# A Nanobody Interface on a Bacterial ParE-like Toxin Domain

The surface that the nanobody covers on its target, a bacterial ParE-like toxin domain-containing protein, is made mostly of loops. It takes in the N terminus, a stretch rich in basic residues and an acidic loop, together with a tyrosine and a leucine presented by strands.

Target sequence: MKSSTTQRFRERLAALPERIQREARESYRLFLTAPHSSSLRFKRVNRKRPYYSARVGRNYRVLGMLEDVTINWFWIGPHDEYDRLVAALN

Starting nanobody (VHH): QVQLQESGGGLVQPGGSLRLSCAASGFTDRIFLLYWVRQAPGEGREWVSVINVLTGKTYYADSVKGRFTIARDNVKNTLYLLMDSLKSDDTAVYYCAARATNPRTGLAHLHWGQGTQVTVSS

Modelled complex:
């Protein structure tokens, strides 16, 4: 599976603590090289649209959309914000 | 569960051709990506090709572009890899893999076949 990021995602990432930025880079590397890793908890999070999530460290999540064979990551943030966002998806 | 069974590997001369097959069975309606992956002796696994089950769009590693073709028969639930112009560097175990969502948890698990050996002798 291929992976890309939006500009807004990269801006949000750069605003996070350095530890979270390192964990996000590691999760991205795992996604590209070992996509079967259970530590990623890669899962579909919307019935209608192909939204997917993965873990970054203990308390952060990323959201992306599958476009053909590429996940385009568009959001990163804390787990509580993620839960509210996912609950609001149509 | 998804089960995957590869076949069609063998010994070929450089410049030769092979067609690999991968029969998928079990809960195949949740599969959304299908892959060919290869592993040469002493090396890590290398993604060769992927197809999106819904759109039919394909992707190839640079090392195989123009020589390999991924194709799918959704009626038979069979994935193919057509390999032309084979080189010694193509010698590897070739795995079929499927990414499928668990309907209860949403987790997008990666399921693997057992692999089929392709040997290109010089």
């Amino acid at each position: 599976m291929k992976s890309s990021t939006t500009q807004r995602f990269r801006e949000r990432l750069a605003a996070l603590p350095e530890r979270i930025q390192r964990e996000a880079r590691e999760s991205y590397r795992l996604f590209l090289t070992a996509p079967h890793s259970s530590s990623l908890r890669f899962k579909r999070v919307n019935r209608k649209r192909p939204y997917y999530s993965a873990r970054v460290g203990r308390n952060y999540r990323v959201l992306g959309m599958l476009e053909d064979v590429t996940i385009n990551w568009f959001w990163i943030g804390p787990h509580d914000e993620y839960d509210r966002l996912v609950a609001a998806l149509n | 569960q998804v089960q995957l069974q590869e076949s069609g590997g063998g010994l070929v001369q450089p410049g030769g051709s092979l067609r690999l097959s991968c029969a998928a069975s079990g809960f195949t309606d949740r599969i959304f990506l299908l892959y060919w992956v290869r592993q040469a002796p002493g090396e890590g696994r290398e993604w060769v090709s992927v197809i999106n089950v819904l759109t039919g769009k394909t992707y190839y590693a640079d090392s195989v572009k123009g020589r390999f073709t991924i194709a799918r028969d959704n009626v038979k639930n069979t994935l193919y890899l057509l390999m032309d112009s084979l080189k010694s560097d193509d010698t590897a175990v070739y795995y079929c893999a499927a990414r499928a969502t668990n309907p209860r948890t949403g987790l997008a698990h990666l399921h693997w076949g057992q692999g089929t050996q392709v040997t290109v002798s010089s």

Residues are numbered sequentially along each chain, without an antibody numbering scheme. Structures and effects alike are computed rather than measured, each effect coming from a comparison of predicted interfaces. Every mutant is made from the best design so far, and its substitutions are carried forward only if it improves on that design.

## CDR2 and CDR1 at the acidic loop and N terminus

Judged against the starting design, p.Thr55Ala confers diminished predicted binding. Thr55, in CDR2, only grazes target Asp68, yet the alanine mutant cannot be placed reliably on the target. So marginal a contact does not explain the loss.

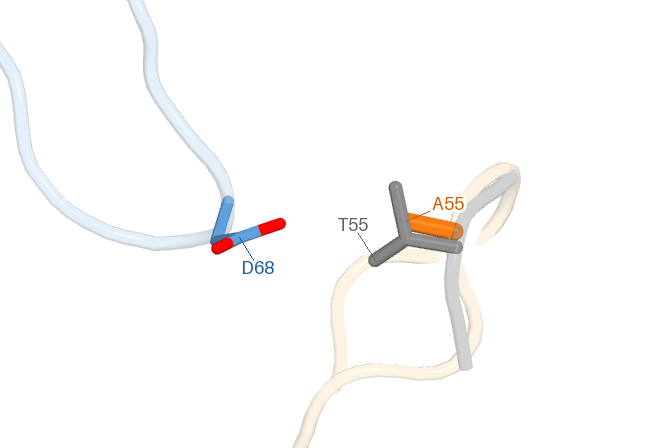
The p.Thr55Ala site beside target Asp68, with the old side chain in gray, the new one in orange and the target in blue. The close-ups each come from a single predicted structure, whose polar contacts are dashed; the description keeps to bonds found in a majority of the models.

After p.Asn52Lys, the predicted affinity is far lower. Asn52 of CDR2 lies against target Asp68 and hydrogen-bonds to its backbone, whereas the mutant has no well-defined binding mode. Lysine might seem to suit an acidic loop, but the backbone bond probably calls for a short side chain with the right geometry.

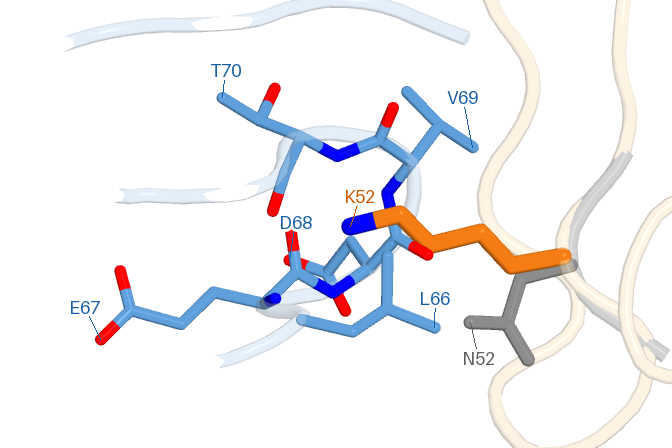
The p.Asn52Lys mutant laid onto the earlier design's pose, with target Leu66 to Thr70.

In the presence of p.Leu33Ile, modelled binding appears greatly diminished. Leu33 of CDR1 rests on target Met1 and Val69, and no convincing complex emerges with isoleucine. The two side chains match in size and are both hydrophobic, which suggests that the position of the branch matters.

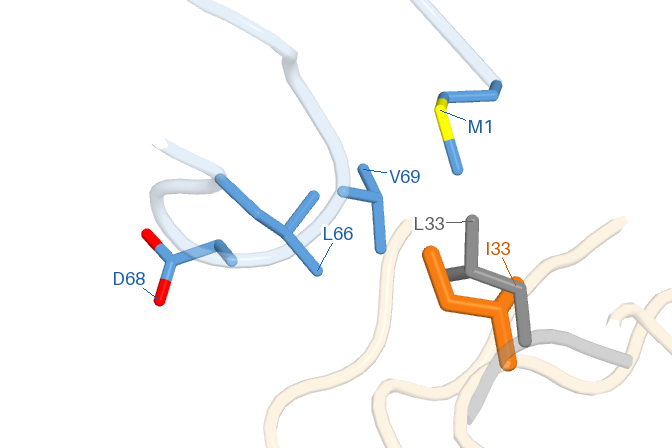
The p.Leu33Ile site with target Met1, Leu66, Asp68 and Val69.

Relative to the starting design, p.Tyr35Val confers much weaker predicted binding. Tyr35 of CDR1 contacts target Met1, and its replacement leaves the nanobody's placement uncertain. Valine may be too small to fill the space occupied by the phenol ring.

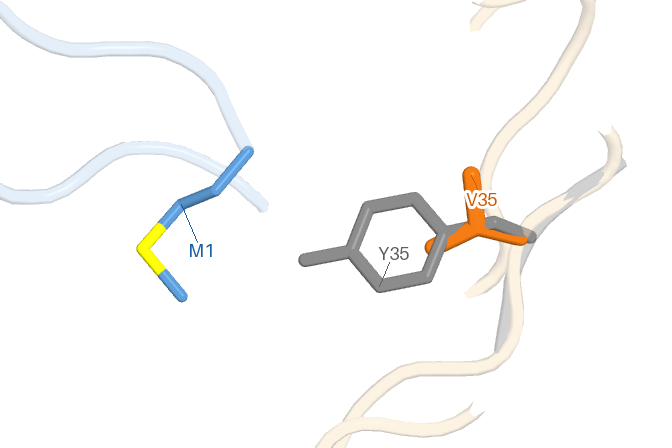
The p.Tyr35Val mutant superposed on the earlier design's pose, with target Met1.

## The CDR3 backbone and the neighbouring loops

After p.Gly106Pro, the computed affinity falls sharply. Gly106 of CDR3 forms a backbone-to-backbone hydrogen bond with target Arg44, while the mutant finds no dependable orientation. Proline lacks an amide hydrogen and restricts the backbone, and either property could disrupt this pairing.

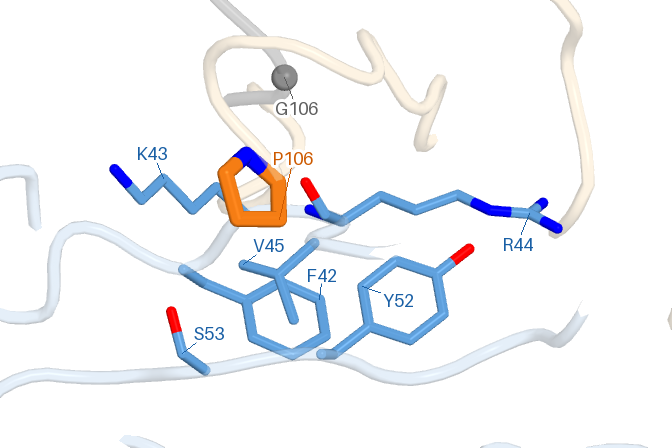
The p.Gly106Pro mutant laid onto the earlier design's pose, with target Phe42 to Val45, Tyr52 and Ser53.

With p.Ile51Trp present, predicted binding appears severely diminished. Ile51 of CDR2 has only a glancing contact with target Val69, which does not account for the mutant's poorly defined complex. The bulky indole may instead disturb the nanobody's own packing.

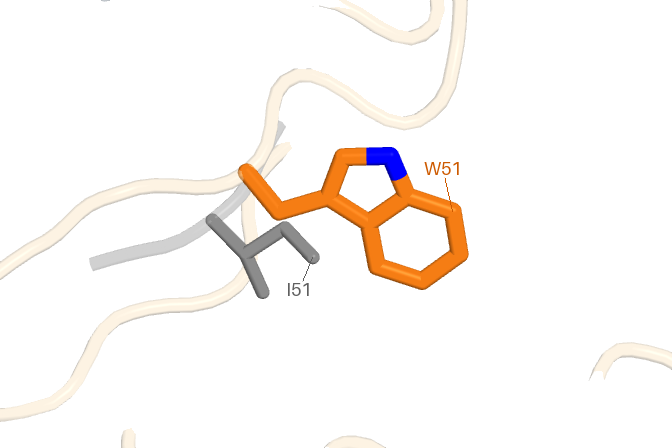
The p.Ile51Trp site, with no target residue close enough to be drawn.

Judged against the starting design, p.Tyr35Phe confers greatly reduced predicted binding. Phenylalanine keeps a ring that could meet target Met1 as tyrosine does, but the mutant cannot be positioned with confidence. Taken with the valine result, this suggests a role for the hydroxyl, although no hydrogen bond from it to the target is seen.

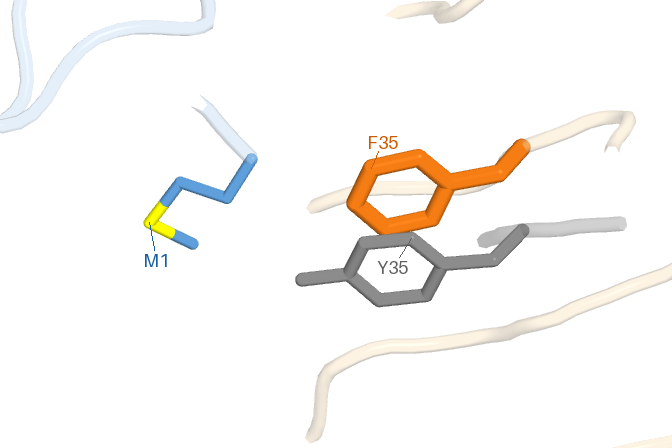
The p.Tyr35Phe site beside target Met1.

After p.Leu33Val, the expected affinity is much lower. Leucine's fit against target Met1 and Val69 again gives way to an uncertain complex. Valine is shorter and, like isoleucine, β-branched, reinforcing the inference that hydrophobicity alone is insufficient here.

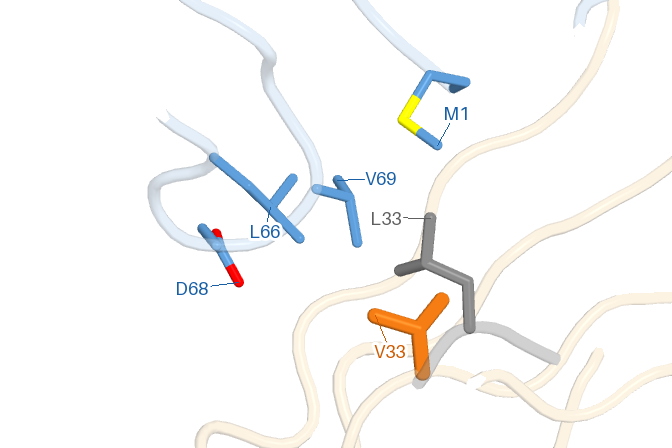
The p.Leu33Val site with target Met1, Leu66, Asp68 and Val69.

## CDR3 along the basic stretch

In the presence of p.Leu107Asp, modelled binding appears strongly diminished. Leu107 of CDR3 lies along target Arg41 and Lys43, and the aspartate mutant has no reliable placement despite its complementary charge. Leucine probably uses the aliphatic stems of these basic side chains, which a short carboxylate covers poorly.

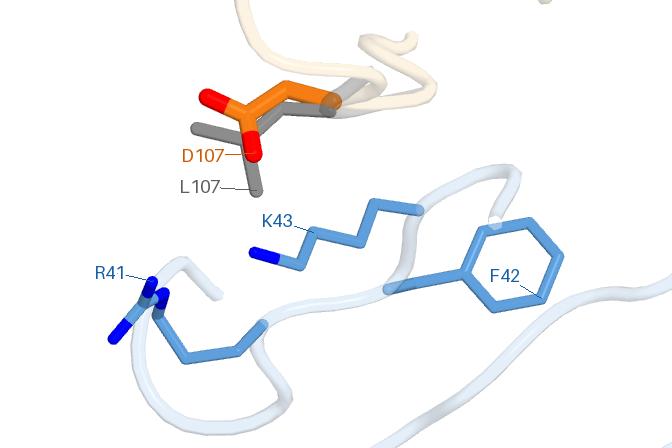
The p.Leu107Asp site with target Arg41, Phe42 and Lys43.

Compared with the starting design, p.Ala108Val confers improved predicted binding. Valine keeps alanine's backbone hydrogen bond and packing with target Phe42, and also reaches target Lys43 and Tyr52. The added nonpolar surface seems to outweigh the loss of contact between binder Arg99 and target Phe42. This mutant becomes the best design so far.

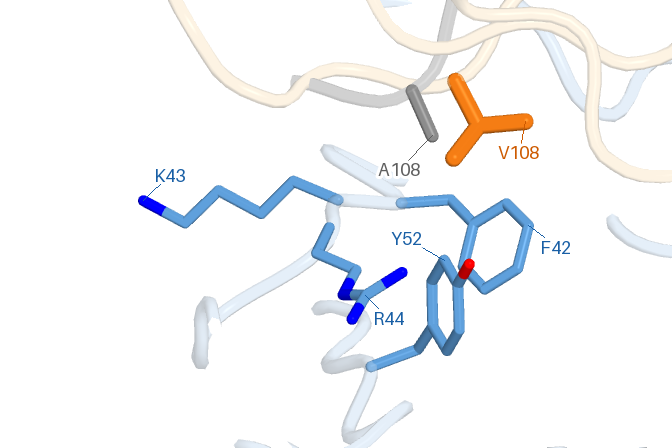
The p.Ala108Val site with target Phe42, Lys43, Arg44 and Tyr52.

## The surface around target Met1 and Tyr52

After p.Leu33Arg, the predicted affinity is far below that of the Val108 design. Where leucine meets target Met1 and Val69, arginine yields no credible arrangement. A long, charged side chain is presumably hard to accommodate against these nonpolar partners.

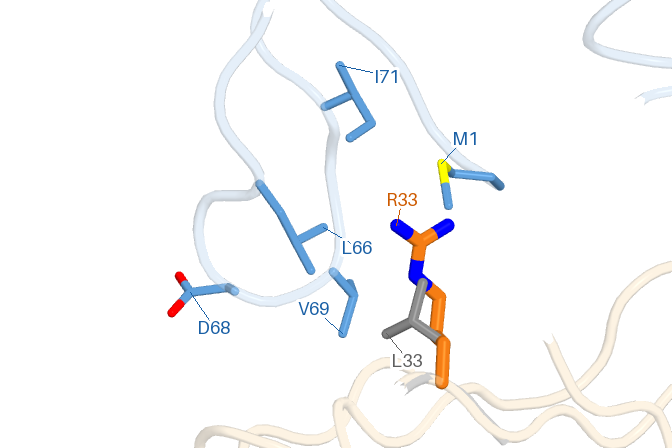
The p.Leu33Arg mutant superposed on the earlier design's pose, with target Met1, Leu66, Asp68, Val69 and Ile71.

With p.Phe32Val present, computed binding appears diminished. In the best design so far, Phe32 of CDR1 covers target Met1, Tyr52 and Leu66, whereas valine only brushes the latter two. The ring's reach is probably needed to engage the strands.

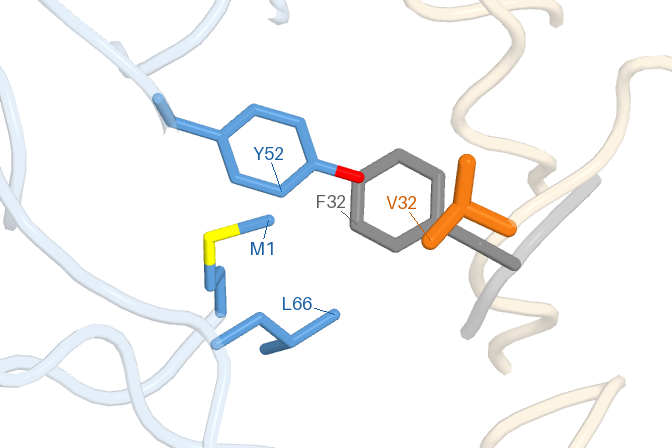
The p.Phe32Val site with target Met1, Tyr52 and Leu66.

Judged against the best design so far, p.Arg99Met confers stronger predicted binding. Both side chains at this CDR3 position contact target Met1 and Pro35, and binder Val108 loses its contact with target Lys43, so the contacts alone do not explain the gain. An uncharged side chain may simply cost less to bury here. Met99 is retained alongside Val108.

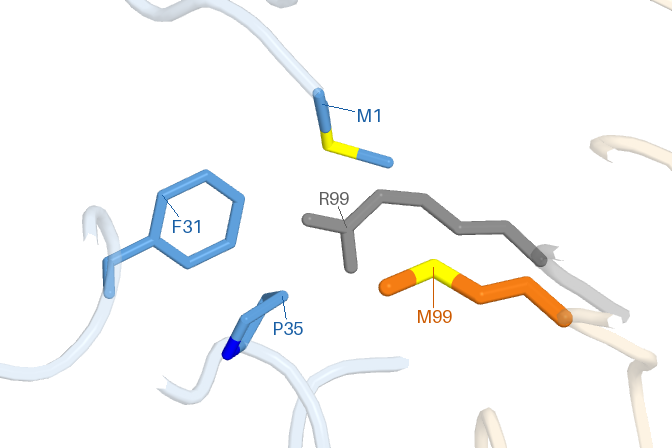
The p.Arg99Met site with target Met1, Phe31 and Pro35.

After p.Val108Tyr, the modelled affinity is far lower. Binder Val108 hydrogen-bonds to the backbone of target Phe42 and nestles against that residue and target Tyr52, while the mutant's position is unresolved. The site apparently has room for more than alanine but not for a large ring.

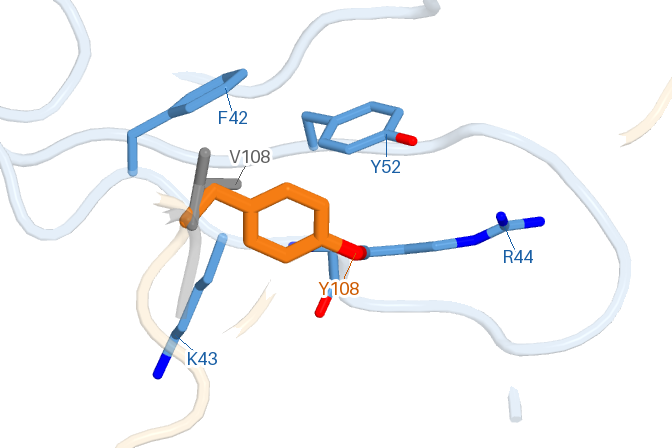
The p.Val108Tyr site with target Phe42, Lys43, Arg44 and Tyr52.

## Contacts across the CDRs

In the presence of p.Tyr59Lys/p.His109Ser, predicted binding appears enhanced. In CDR2, Tyr59 leans on target Lys2 and Val69, and lysine keeps only the Val69 contact. In CDR3, His109 has no persistent target contact, and serine just reaches target His36. A positive charge near the acidic loop may help, but the contacts offer no clear explanation and neither substitution is tested alone. Both are carried forward.

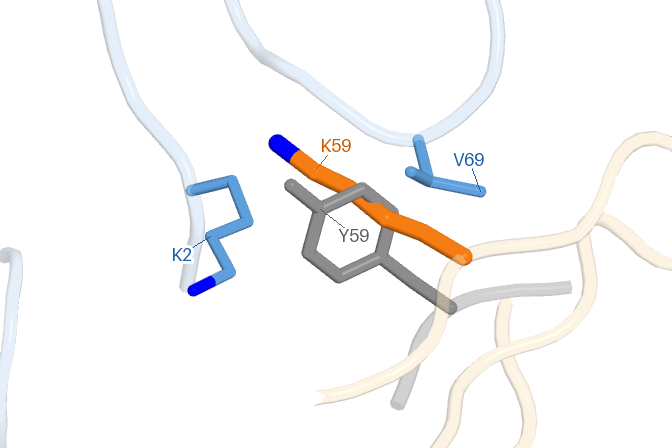
The p.Tyr59Lys site with target Lys2 and Val69.

Relative to this updated design, p.Asn52Asp confers diminished predicted binding. The packing and backbone hydrogen bond with target Asp68 disappear, leaving faint contacts with target Leu66 and Val69. A new hydrogen bond from binder Lys59 to target Thr70 does not compensate. Aspartate lacks the amide donor of asparagine and may also be repelled by the acidic loop.

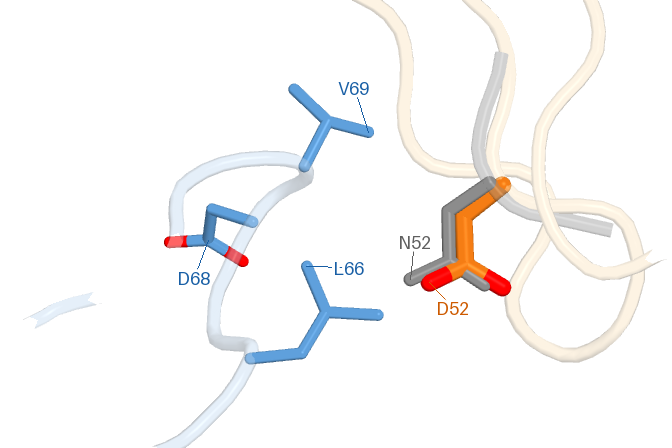
The p.Asn52Asp site with target Leu66, Asp68 and Val69.

After p.Phe32Ser/p.Leu107Gly, the computed affinity is lower. Serine hydrogen-bonds to target Tyr52 but gives up the ring's packing against it and target Leu66. Glycine merely skims target Phe42 and Lys43, where leucine lies along Arg41 and Lys43. Elsewhere, binder Leu33 trades target Met1 for Leu66, binder Met99 trades target Pro35 for Phe42 and Tyr52, and binder Leu110 leaves target His36. Lost nonpolar surface is a plausible cause, though the effect cannot be divided between the substitutions.

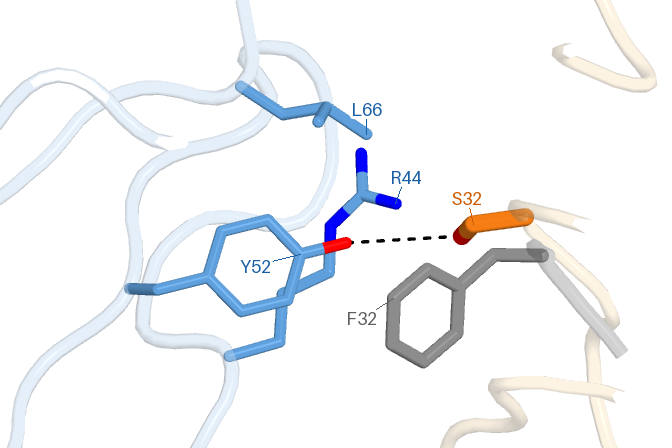
The p.Phe32Ser site with target Arg44, Tyr52 and Leu66.

## The interface as a whole

The best design overall carries p.Tyr59Lys/p.Arg99Met/p.Ala108Val/p.His109Ser. It is predicted to bind far better than the starting nanobody, and its interface is modelled with moderate confidence.

Final sequence: QVQLQESGGGLVQPGGSLRLSCAASGFTDRIFLLYWVRQAPGEGREWVSVINVLTGKTKYADSVKGRFTIARDNVKNTLYLLMDSLKSDDTAVYYCAAMATNPRTGLVSLHWGQGTQVTVSS

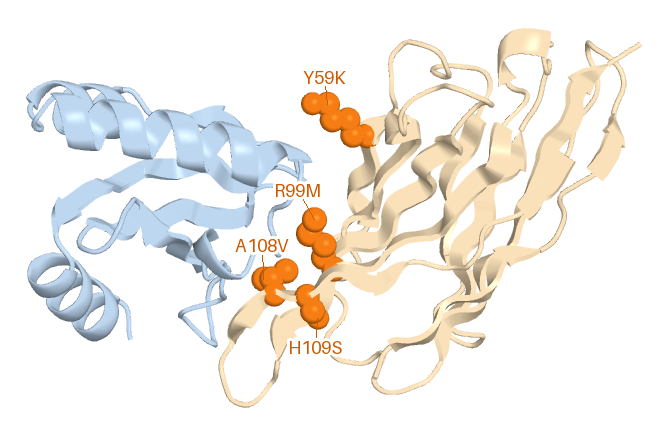
The final complex, with the target in pale blue, the binder in pale orange and the side chains that differ from the start as orange spheres.

The predictions favor a binder that combines hydrogen bonds to the target's backbone with closely fitted nonpolar side chains. In CDR3, Gly106 and Val108 pair with target Arg44 and Phe42, and valine also reaches target Tyr52. Binder Leu107 lies along the basic stretch, and methionine is preferred to arginine at binder position 99, beside target Met1 and Pro35.

In CDR1, the favored residues are an aromatic Phe32 over target Tyr52 and Leu66, and specifically leucine at position 33 against target Met1 and Val69. Binder Tyr35 seems worth keeping, although its direct contact is absent from the final interface. CDR2 is best served by the neutral amide of Asn52 at the backbone of target Asp68, with its own Ile51 and Thr55 left in place. Binder Lys59 and Ser109 are supported only as a pair.

The predictions disfavor proline at binder position 106, a large ring at 51 or 108, a small side chain at 32, and β-branching or arginine at 33. They also argue against placing a charge at 52 or 107 simply because the target carries the opposite one nearby.